# Antibody substitutions against a ribosome-associated protein from Tautonia

The target is the Sigma 54 modulation protein / S30EA ribosomal protein from Tautonia, possibly a single domain of it.

Target sequence: MRVVVRGVGVVVDRAIREHAGRRVGSALGRFGPRLGRVTLRLSIDGGSAVPGVRCGVTLGMPDGSVGVEDSGDEAFEAISRAVDRAGRALGREVDRRRAAI

Starting antibody Fv, numbered sequentially along each chain: VH: QVQLVESGAEVKKPGSSVKVSCKASGGSFLGYATSWVRQAPGRGLEWMGRFNPLLDIPNYAQNFPGRVTITADKSTSTVYMELRSLTSDDTAVYYCARGDESPDLAVWGQGTMVTVSS VL: AIRMTQSPSTLSASVGDRVTITCRASQTISNRLAWYQQKPGKAPKLLIYDVSSLQSGVPSRFSGSGSGTEFTLTISSLQPDDFATYYCQQKDELLVITFGQGTRLEIK

A model of the two together, with the target as the first chain:
Amino acid sequence: MRVVVRGVGVVVDRAIREHAGRRVGSALGRFGPRLGRVTLRLSIDGGSAVPGVRCGVTLGMPDGSVGVEDSGDEAFEAISRAVDRAGRALGREVDRRRAAI
Amino acid sequence: QVQLVESGAEVKKPGSSVKVSCKASGGSFLGYATSWVRQAPGRGLEWMGRFNPLLDIPNYAQNFPGRVTITADKSTSTVYMELRSLTSDDTAVYYCARGDESPDLAVWGQGTMVTVSS
Amino acid sequence: AIRMTQSPSTLSASVGDRVTITCRASQTISNRLAWYQQKPGKAPKLLIYDVSSLQSGVPSRFSGSGSGTEFTLTISSLQPDDFATYYCQQKDELLVITFGQGTRLEIK
């Protein structure tokens, strides 16, 4: 599993990349054998009265991908919410494939 | 793992200003906003405002109209709070605080006592 | 601005007691609700975030619950180390943080 963090309109430093990597490992590590590239994209969320942070997560797999996004008022909050949502989305996708056998 | 260290205690006259610093070490500086919270002797906690270093924006409580400025220096991982037009009612301990792994105010500075007296 | 009102303002209790502190919001708030413990001369310590999530290193006798306008902090069996002042805190959609006025927990 490879974790990549990109910024659009915001600076992503080494400390953010390291923090994101730990969070992804904690939340998605149990799916490690299924996952290739995990991409996080941080951007400004201008959709509320106070600007926040948006985080998009793409989970690359051999047989497709799962994409989710979430937001927060801080970079870490946005990352944590999006990664947790990705884990739930992937768990549901795994369960759905088992049921379709 | 993150440590917040504030500048030393200050004694000020009414009408002057004070500027308190909060230096972060460890963790992500850009990943979290830093809040300033004060506490007058024997009183509760009062949030003053915050600064988000990723977005480069402050956010202020309404209780301090025009008197508070919160800034940051990203190169030193330091957040500053300046309180102007001091009165004796501003005598308090001033804390900086932010998240670390968990949300909300998980990590606090040691507090800076500011005493305003004639 | 959202006001947070704690009850009781002061609570006297004995070691071993079950203690409940209530925090009430002036309007419905999200689950961005936290609890802090503070001892004299010390900075506040985060106990619970997101209503019911226990901060790392906090004993399991602490728990939180609630939604909407009413939230509680419970200590299931009070210990000597738990005599302190407790604050609730919320963060609104404008990122304004508001603390309750505090509850002082005293030895009986």

All structures and binding outcomes here are computed predictions; none comes from an experiment.

## Heavy Ser28 to Trp and Gly31 to Tyr

Changing heavy Ser28 to Trp and Gly31 to Tyr, both in CDR-H1, is computed to be strongly unfavorable. In the parent, the best design so far, Ser28 rests against target Ala15 and Gly31 makes a backbone-to-backbone hydrogen bond with target Phe76. The variant cannot be placed reliably, perhaps because two aromatic rings crowd this close approach.

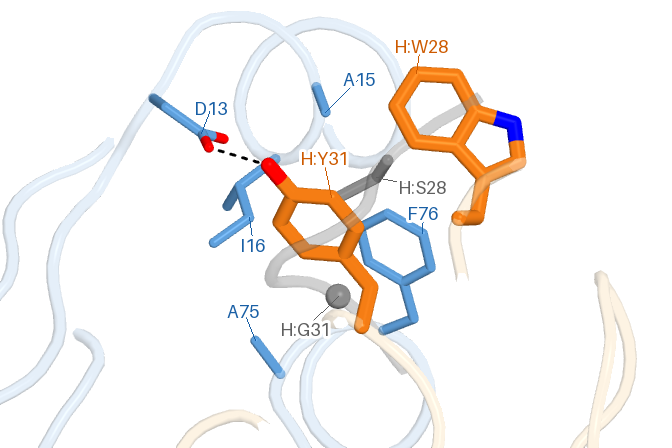
Heavy Ser28 to Trp and Gly31 to Tyr near target Ala15 and Phe76, with old side chains gray, new ones orange and target residues blue. Dashes in these pictures mark polar contacts in a single prediction; the text counts only contacts that most of the models share.

## Heavy Ser28 to Ala and Ile57 to Thr

With heavy Ser28 to Ala and Ile57 to Thr, the modelled interface deteriorates. Ala28 only grazes target Ala15 and Phe76, while the smaller, more polar Thr57 in CDR-H2 loosens the packing on target Pro51. Heavy Gly31 also loses its hydrogen bond, and contacts gained elsewhere apparently do not compensate. The starting design remains the parent.

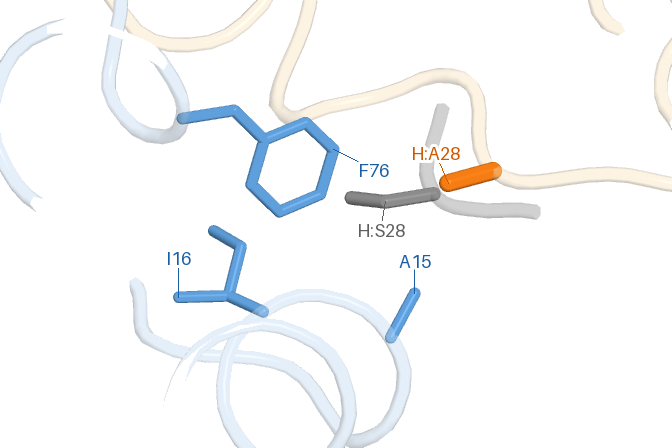
Heavy Ser28 to Ala beside target Ala15, Ile16 and Phe76.

## Heavy Ala33 to Glu and light Lys91 to Leu

Heavy Ala33 to Glu, paired with light Lys91 to Leu, is computed to be highly unfavorable, and no dependable pose emerges. In the parent, Ala33 packs on target Glu74 and hydrogen bonds to it through the backbone, while Lys91 in CDR-L3 forms a salt bridge with target Asp73. Adding an acid and removing a base probably both work against this acidic loop.

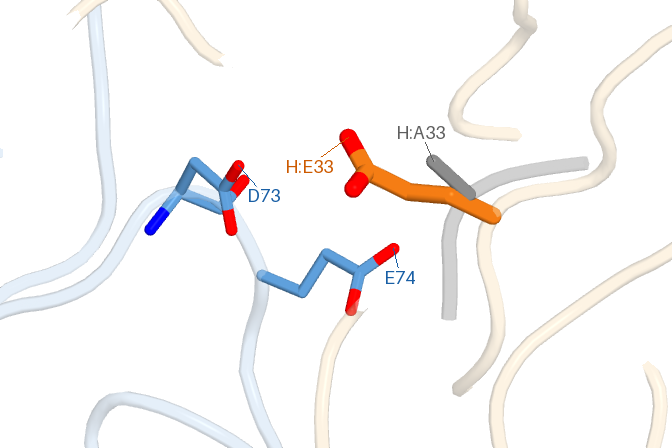
Heavy Ala33 to Glu, overlaid on the parent's pose, beside target Asp73 and Glu74.

## Heavy Ser28 to Phe and Glu101 to Asp

The modelled interface deteriorates sharply when heavy Ser28 becomes Phe and Glu101 becomes Asp. Ser28 originally meets target Ala15, and Glu101 in CDR-H3 only brushes target His19, Arg22 and Phe76. The variant's position is uncertain. Bulk at 28 is a plausible cause, although the shortened acid may contribute.

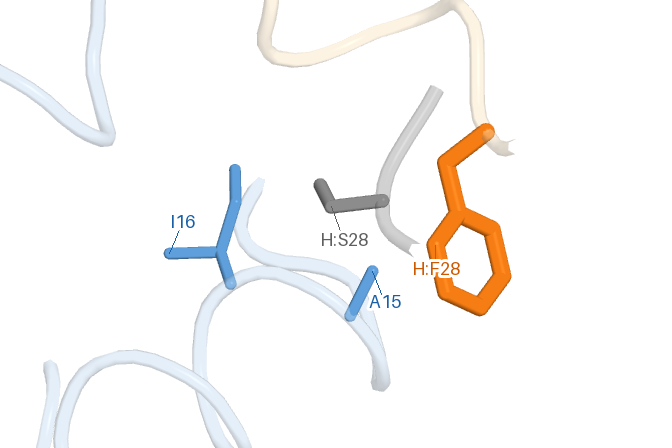
Heavy Ser28 to Phe next to target Ala15 and Ile16.

## Heavy Tyr32 to Asn and Glu101 to Gly

Heavy Tyr32 to Asn together with Glu101 to Gly is computed to be favorable. Tyr32 hydrogen bonds to target His19 and packs on Phe76; Asn32 instead hydrogen bonds to target Glu74, a natural partner for an amide donor. Gly101 touches the target only lightly, but the substitution removes a negative charge from a loop near target Glu77. Either effect could explain the gain. Both substitutions are carried forward in the new parent.

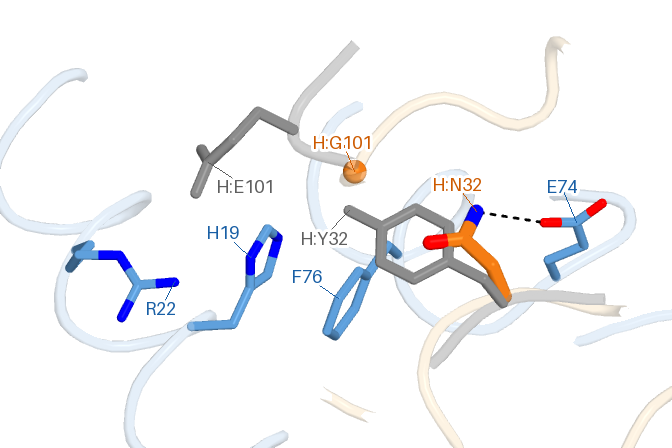
Heavy Tyr32 to Asn and Glu101 to Gly with target His19, Arg22, Glu74 and Phe76.

## Heavy Leu54 to Ile and Leu55 to Ala

Replacing heavy Leu54 with Ile and Leu55 with Ala makes the modelled interface deteriorate markedly. Ile54 keeps target Val10 and Ala75 but loses Val53. Where Leu55 covers target Ile44, Pro51, Gly52 and Val53, Ala55 reaches only Ile44. This nonpolar patch seems to need the reach of the CDR-H2 leucines, which stay in the parent.

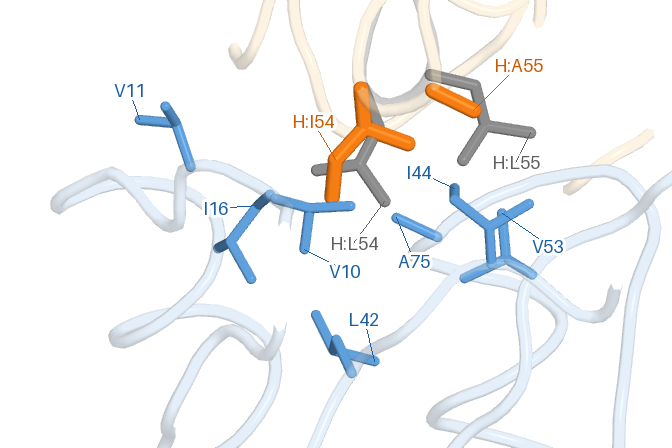
Heavy Leu54 to Ile and Leu55 to Ala among target Val10, Ile44, Val53 and Ala75.

## Heavy Leu30 to Lys and Ala33 to Met

The combination of heavy Leu30 to Lys and Ala33 to Met is computed to be very unfavorable. The parent's Leu30 lies against target Asp13 and Ile16, and Ala33 sits against target Glu74. Although lysine might pair with Asp13, no reliable pose is found. A charge near Ile16, or a long side chain at 33, may be hard to accommodate.

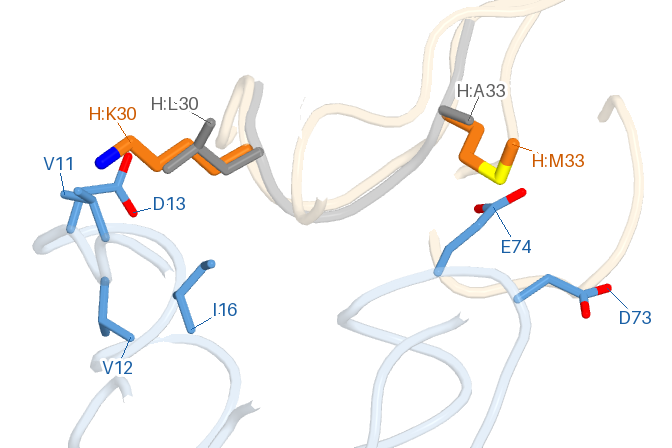
Heavy Leu30 to Lys and Ala33 to Met, overlaid on the parent's pose, near target Asp13, Ile16 and Glu74.

## Heavy Gly101 to Leu and Pro103 to Tyr

On changing heavy Gly101 to Leu and Pro103 to Tyr, the modelled interface deteriorates severely. The parent's Gly101 skims target His19, Phe76 and Glu77, and Pro103 skims target Glu74 and Glu77. The variant has no trustworthy placement, so these light contacts need not signal spare room. Exchanging glycine and proline may also reshape CDR-H3.

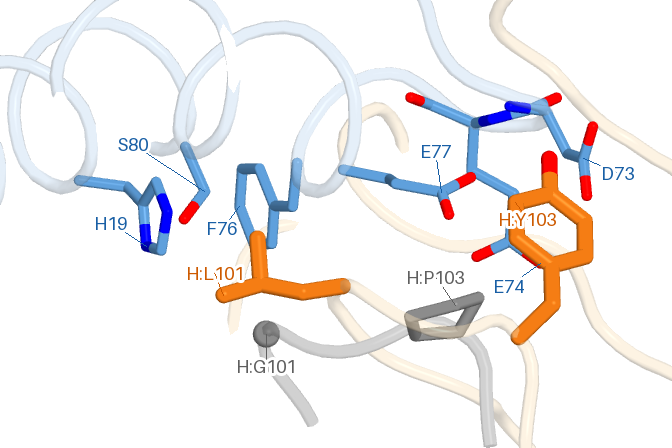
Heavy Gly101 to Leu and Pro103 to Tyr, overlaid on the parent's pose, near target His19, Glu74, Phe76 and Glu77.

## Heavy Asp104 to Asn and light Leu94 to Arg

The modelled interface improves with heavy Asp104 to Asn and light Leu94 to Arg. Neither residue at 104 contacts the target consistently, and Arg94 only grazes target Val50, against which Leu94 packs. The contacts therefore do not explain the gain. Both substitutions make the antibody more positive, which may suit the acidic patch of target Asp73, Glu74 and Glu77. This variant becomes the parent.

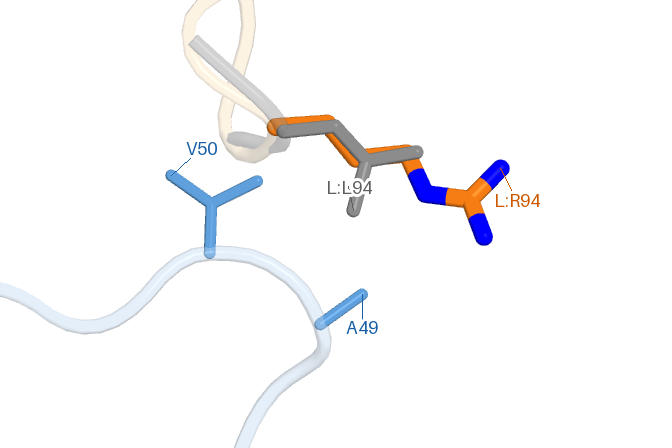
Light Leu94 to Arg beside target Ala49 and Val50.

## Heavy Leu30 to Phe and Leu54 to Gln

Heavy Leu30 to Phe with Leu54 to Gln is computed to be unfavorable. Phe30 trades target Asp13 and Ile16 for Val11. Gln54 keeps target Val10 and adds packing and a hydrogen bond to the Val11 backbone, but gives up Val53 and Ala75. Heavy Leu55 also loses Val53. New polar contacts, including one from heavy Ser28 to target Asp13, seem not to repay the lost packing.

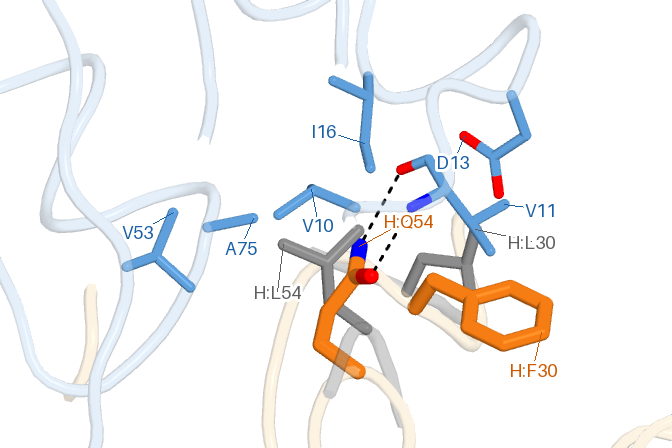
Heavy Leu30 to Phe and Leu54 to Gln around target Val10, Val11, Ile16 and Val53.

## Heavy Leu30 to Asp and Asn32 to Gly

When heavy Leu30 becomes Asp and Asn32 becomes Gly, the modelled interface deteriorates greatly. Asp30 holds no lasting contact, plausibly because an acid suits neither target Asp13 nor Ile16. Gly32 lacks the amide that bonds to target Glu74. The pose shifts and heavy Ala33 lets go of Glu74 too, a loss that a new salt bridge between light Lys91 and target Glu77 does not offset.

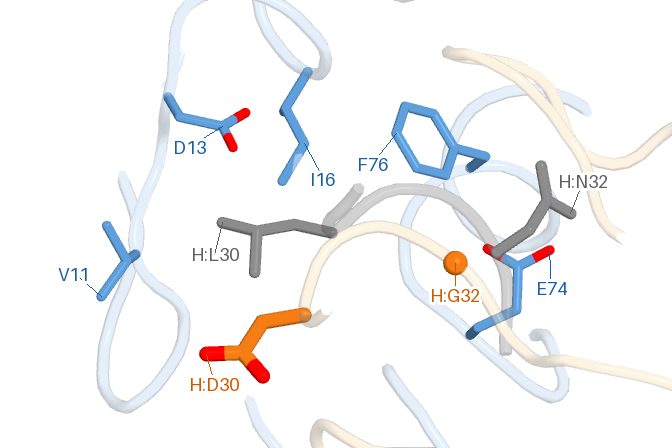
Heavy Leu30 to Asp and Asn32 to Gly near target Asp13, Ile16, Glu74 and Phe76.

## Heavy Ser28 to Asn and Asn52 to His

A variant with heavy Ser28 to Asn and Asn52 to His is computed to be strongly unfavorable. In the parent, Ser28 nestles against target Ala15 and Phe76, and Asn52 in CDR-H2 hydrogen bonds to the backbone of target Asp73. No convincing pose results. Both replacements remain polar, so size or bonding geometry may be the obstacle.

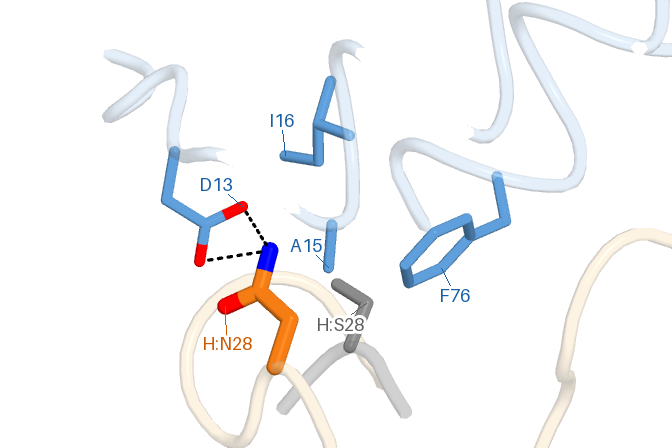
Heavy Ser28 to Asn beside target Asp13, Ala15, Ile16 and Phe76.

## Heavy Gly31 to Trp and Ala33 to Lys

Heavy Gly31 to Trp plus Ala33 to Lys makes the modelled interface deteriorate drastically, leaving the pose unresolved. The parent's small residues bond through their backbones to target Phe76 and Glu74, respectively. Lysine complements Glu74 in charge, yet acidic, neutral and basic replacements at 33 have all appeared in much poorer variants. That suggests limited space, though each came with another substitution.

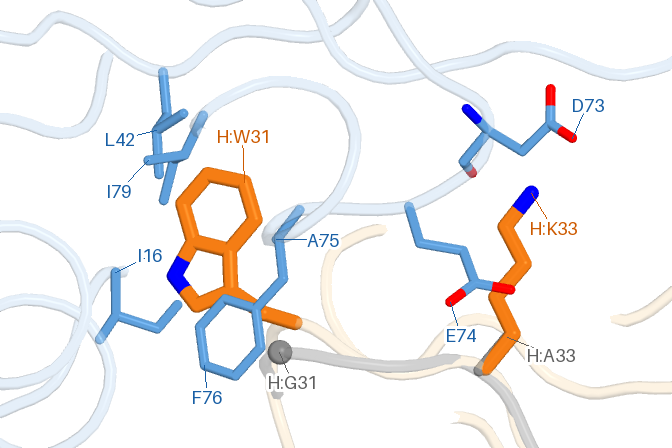
Heavy Gly31 to Trp and Ala33 to Lys, overlaid on the parent's pose, near target Ile16, Glu74 and Phe76.

## Heavy Ser28 to Arg and Gly31 to Ser

Introducing heavy Ser28 to Arg and Gly31 to Ser is computed to be highly unfavorable. Arg28 retains target Ala15 but not Phe76. Ser31 hydrogen bonds to target Asp13 and packs on Phe76, without glycine's backbone bond. The pose moves: heavy Arg50 gains a salt bridge with target Asp73, but heavy Leu30 leaves target Asp13 and Ile16, and heavy Leu54 leaves target Val53. The original seating appears to matter more than the added polar contacts.

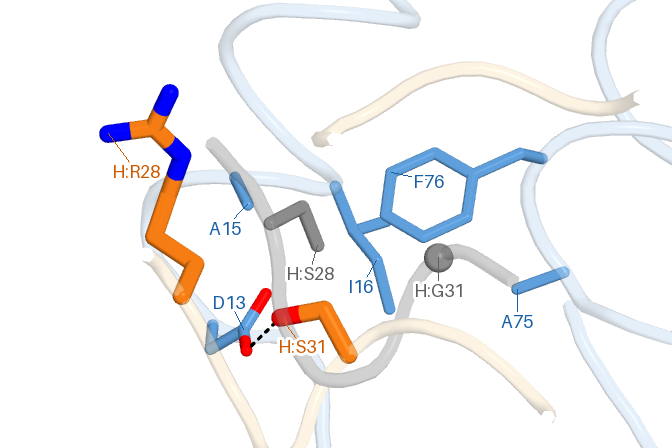
Heavy Ser28 to Arg and Gly31 to Ser near target Asp13, Ala15 and Phe76.

## Heavy Gly31 to Ser and Asn32 to Ile

With heavy Gly31 to Ser and Asn32 to Ile, the modelled interface deteriorates substantially. Ser31 makes only glancing contacts and again lacks the backbone bond to target Phe76. Ile32 packs on Phe76 but has no side-chain donor for target Glu74. Heavy Leu30 once more loses its packing, hinting that even serine is too large at 31. The parent is retained.

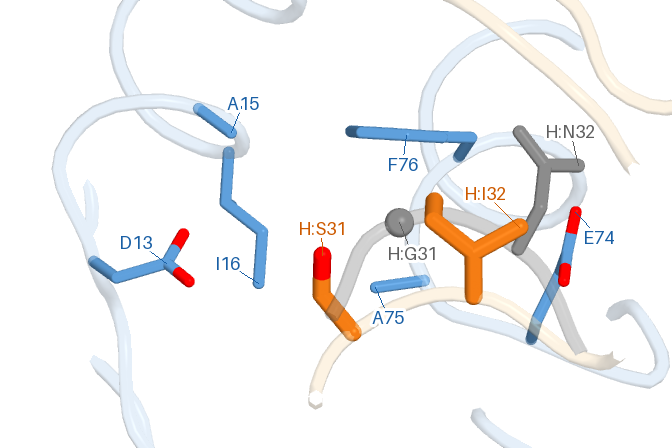
Heavy Gly31 to Ser and Asn32 to Ile with target Ile16, Glu74, Ala75 and Phe76.

## The resulting design and the target's preferences

The best design carries heavy Tyr32 to Asn, Glu101 to Gly and Asp104 to Asn, with light Leu94 to Arg. It is computed to be far more favorable than the start, and its interface is predicted with confidence.

Final sequence: VH: QVQLVESGAEVKKPGSSVKVSCKASGGSFLGNATSWVRQAPGRGLEWMGRFNPLLDIPNYAQNFPGRVTITADKSTSTVYMELRSLTSDDTAVYYCARGDGSPNLAVWGQGTMVTVSS VL: AIRMTQSPSTLSASVGDRVTITCRASQTISNRLAWYQQKPGKAPKLLIYDVSSLQSGVPSRFSGSGSGTEFTLTISSLQPDDFATYYCQQKDERLVITFGQGTRLEIK

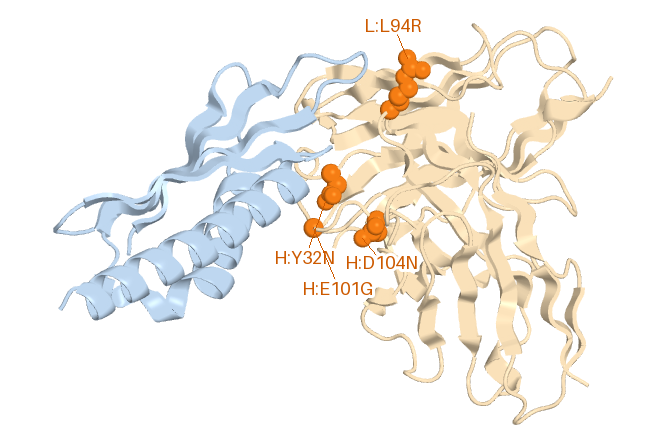
The final complex, with the target pale blue, the antibody pale orange and the side chains that differ from the start as orange spheres.

Because substitutions came in pairs, preferences at single positions are inferences. The predictions favor a compact CDR-H1: heavy Ser28 against target Ala15 and Phe76, Gly31 bonded to the Phe76 backbone, and Ala33 against Glu74.

They also favor aliphatic packing: heavy Leu30 on target Asp13 and Ile16, and heavy Leu54, Leu55 and Ile57 across target Val10, Ile44, Pro51, Val53 and Ala75. Light Leu95 covers target Val50.

The acidic loop is best matched in the models by hydrogen bond donors and positive charge. Heavy Asn32 and Arg50 engage target Glu74, heavy Asn52 bonds to the Asp73 backbone, and light Arg32 and Lys91 form salt bridges with Asp73. Fewer acids in CDR-H3 may help, although charge has limits, since light Arg32 already lies near target Arg81.

The predictions disfavor enlarging heavy positions 28, 31 and 33, adding bulk to CDR-H3, placing acids against the target's acids, and trading the heavy-chain leucines' packing for extra polar contacts.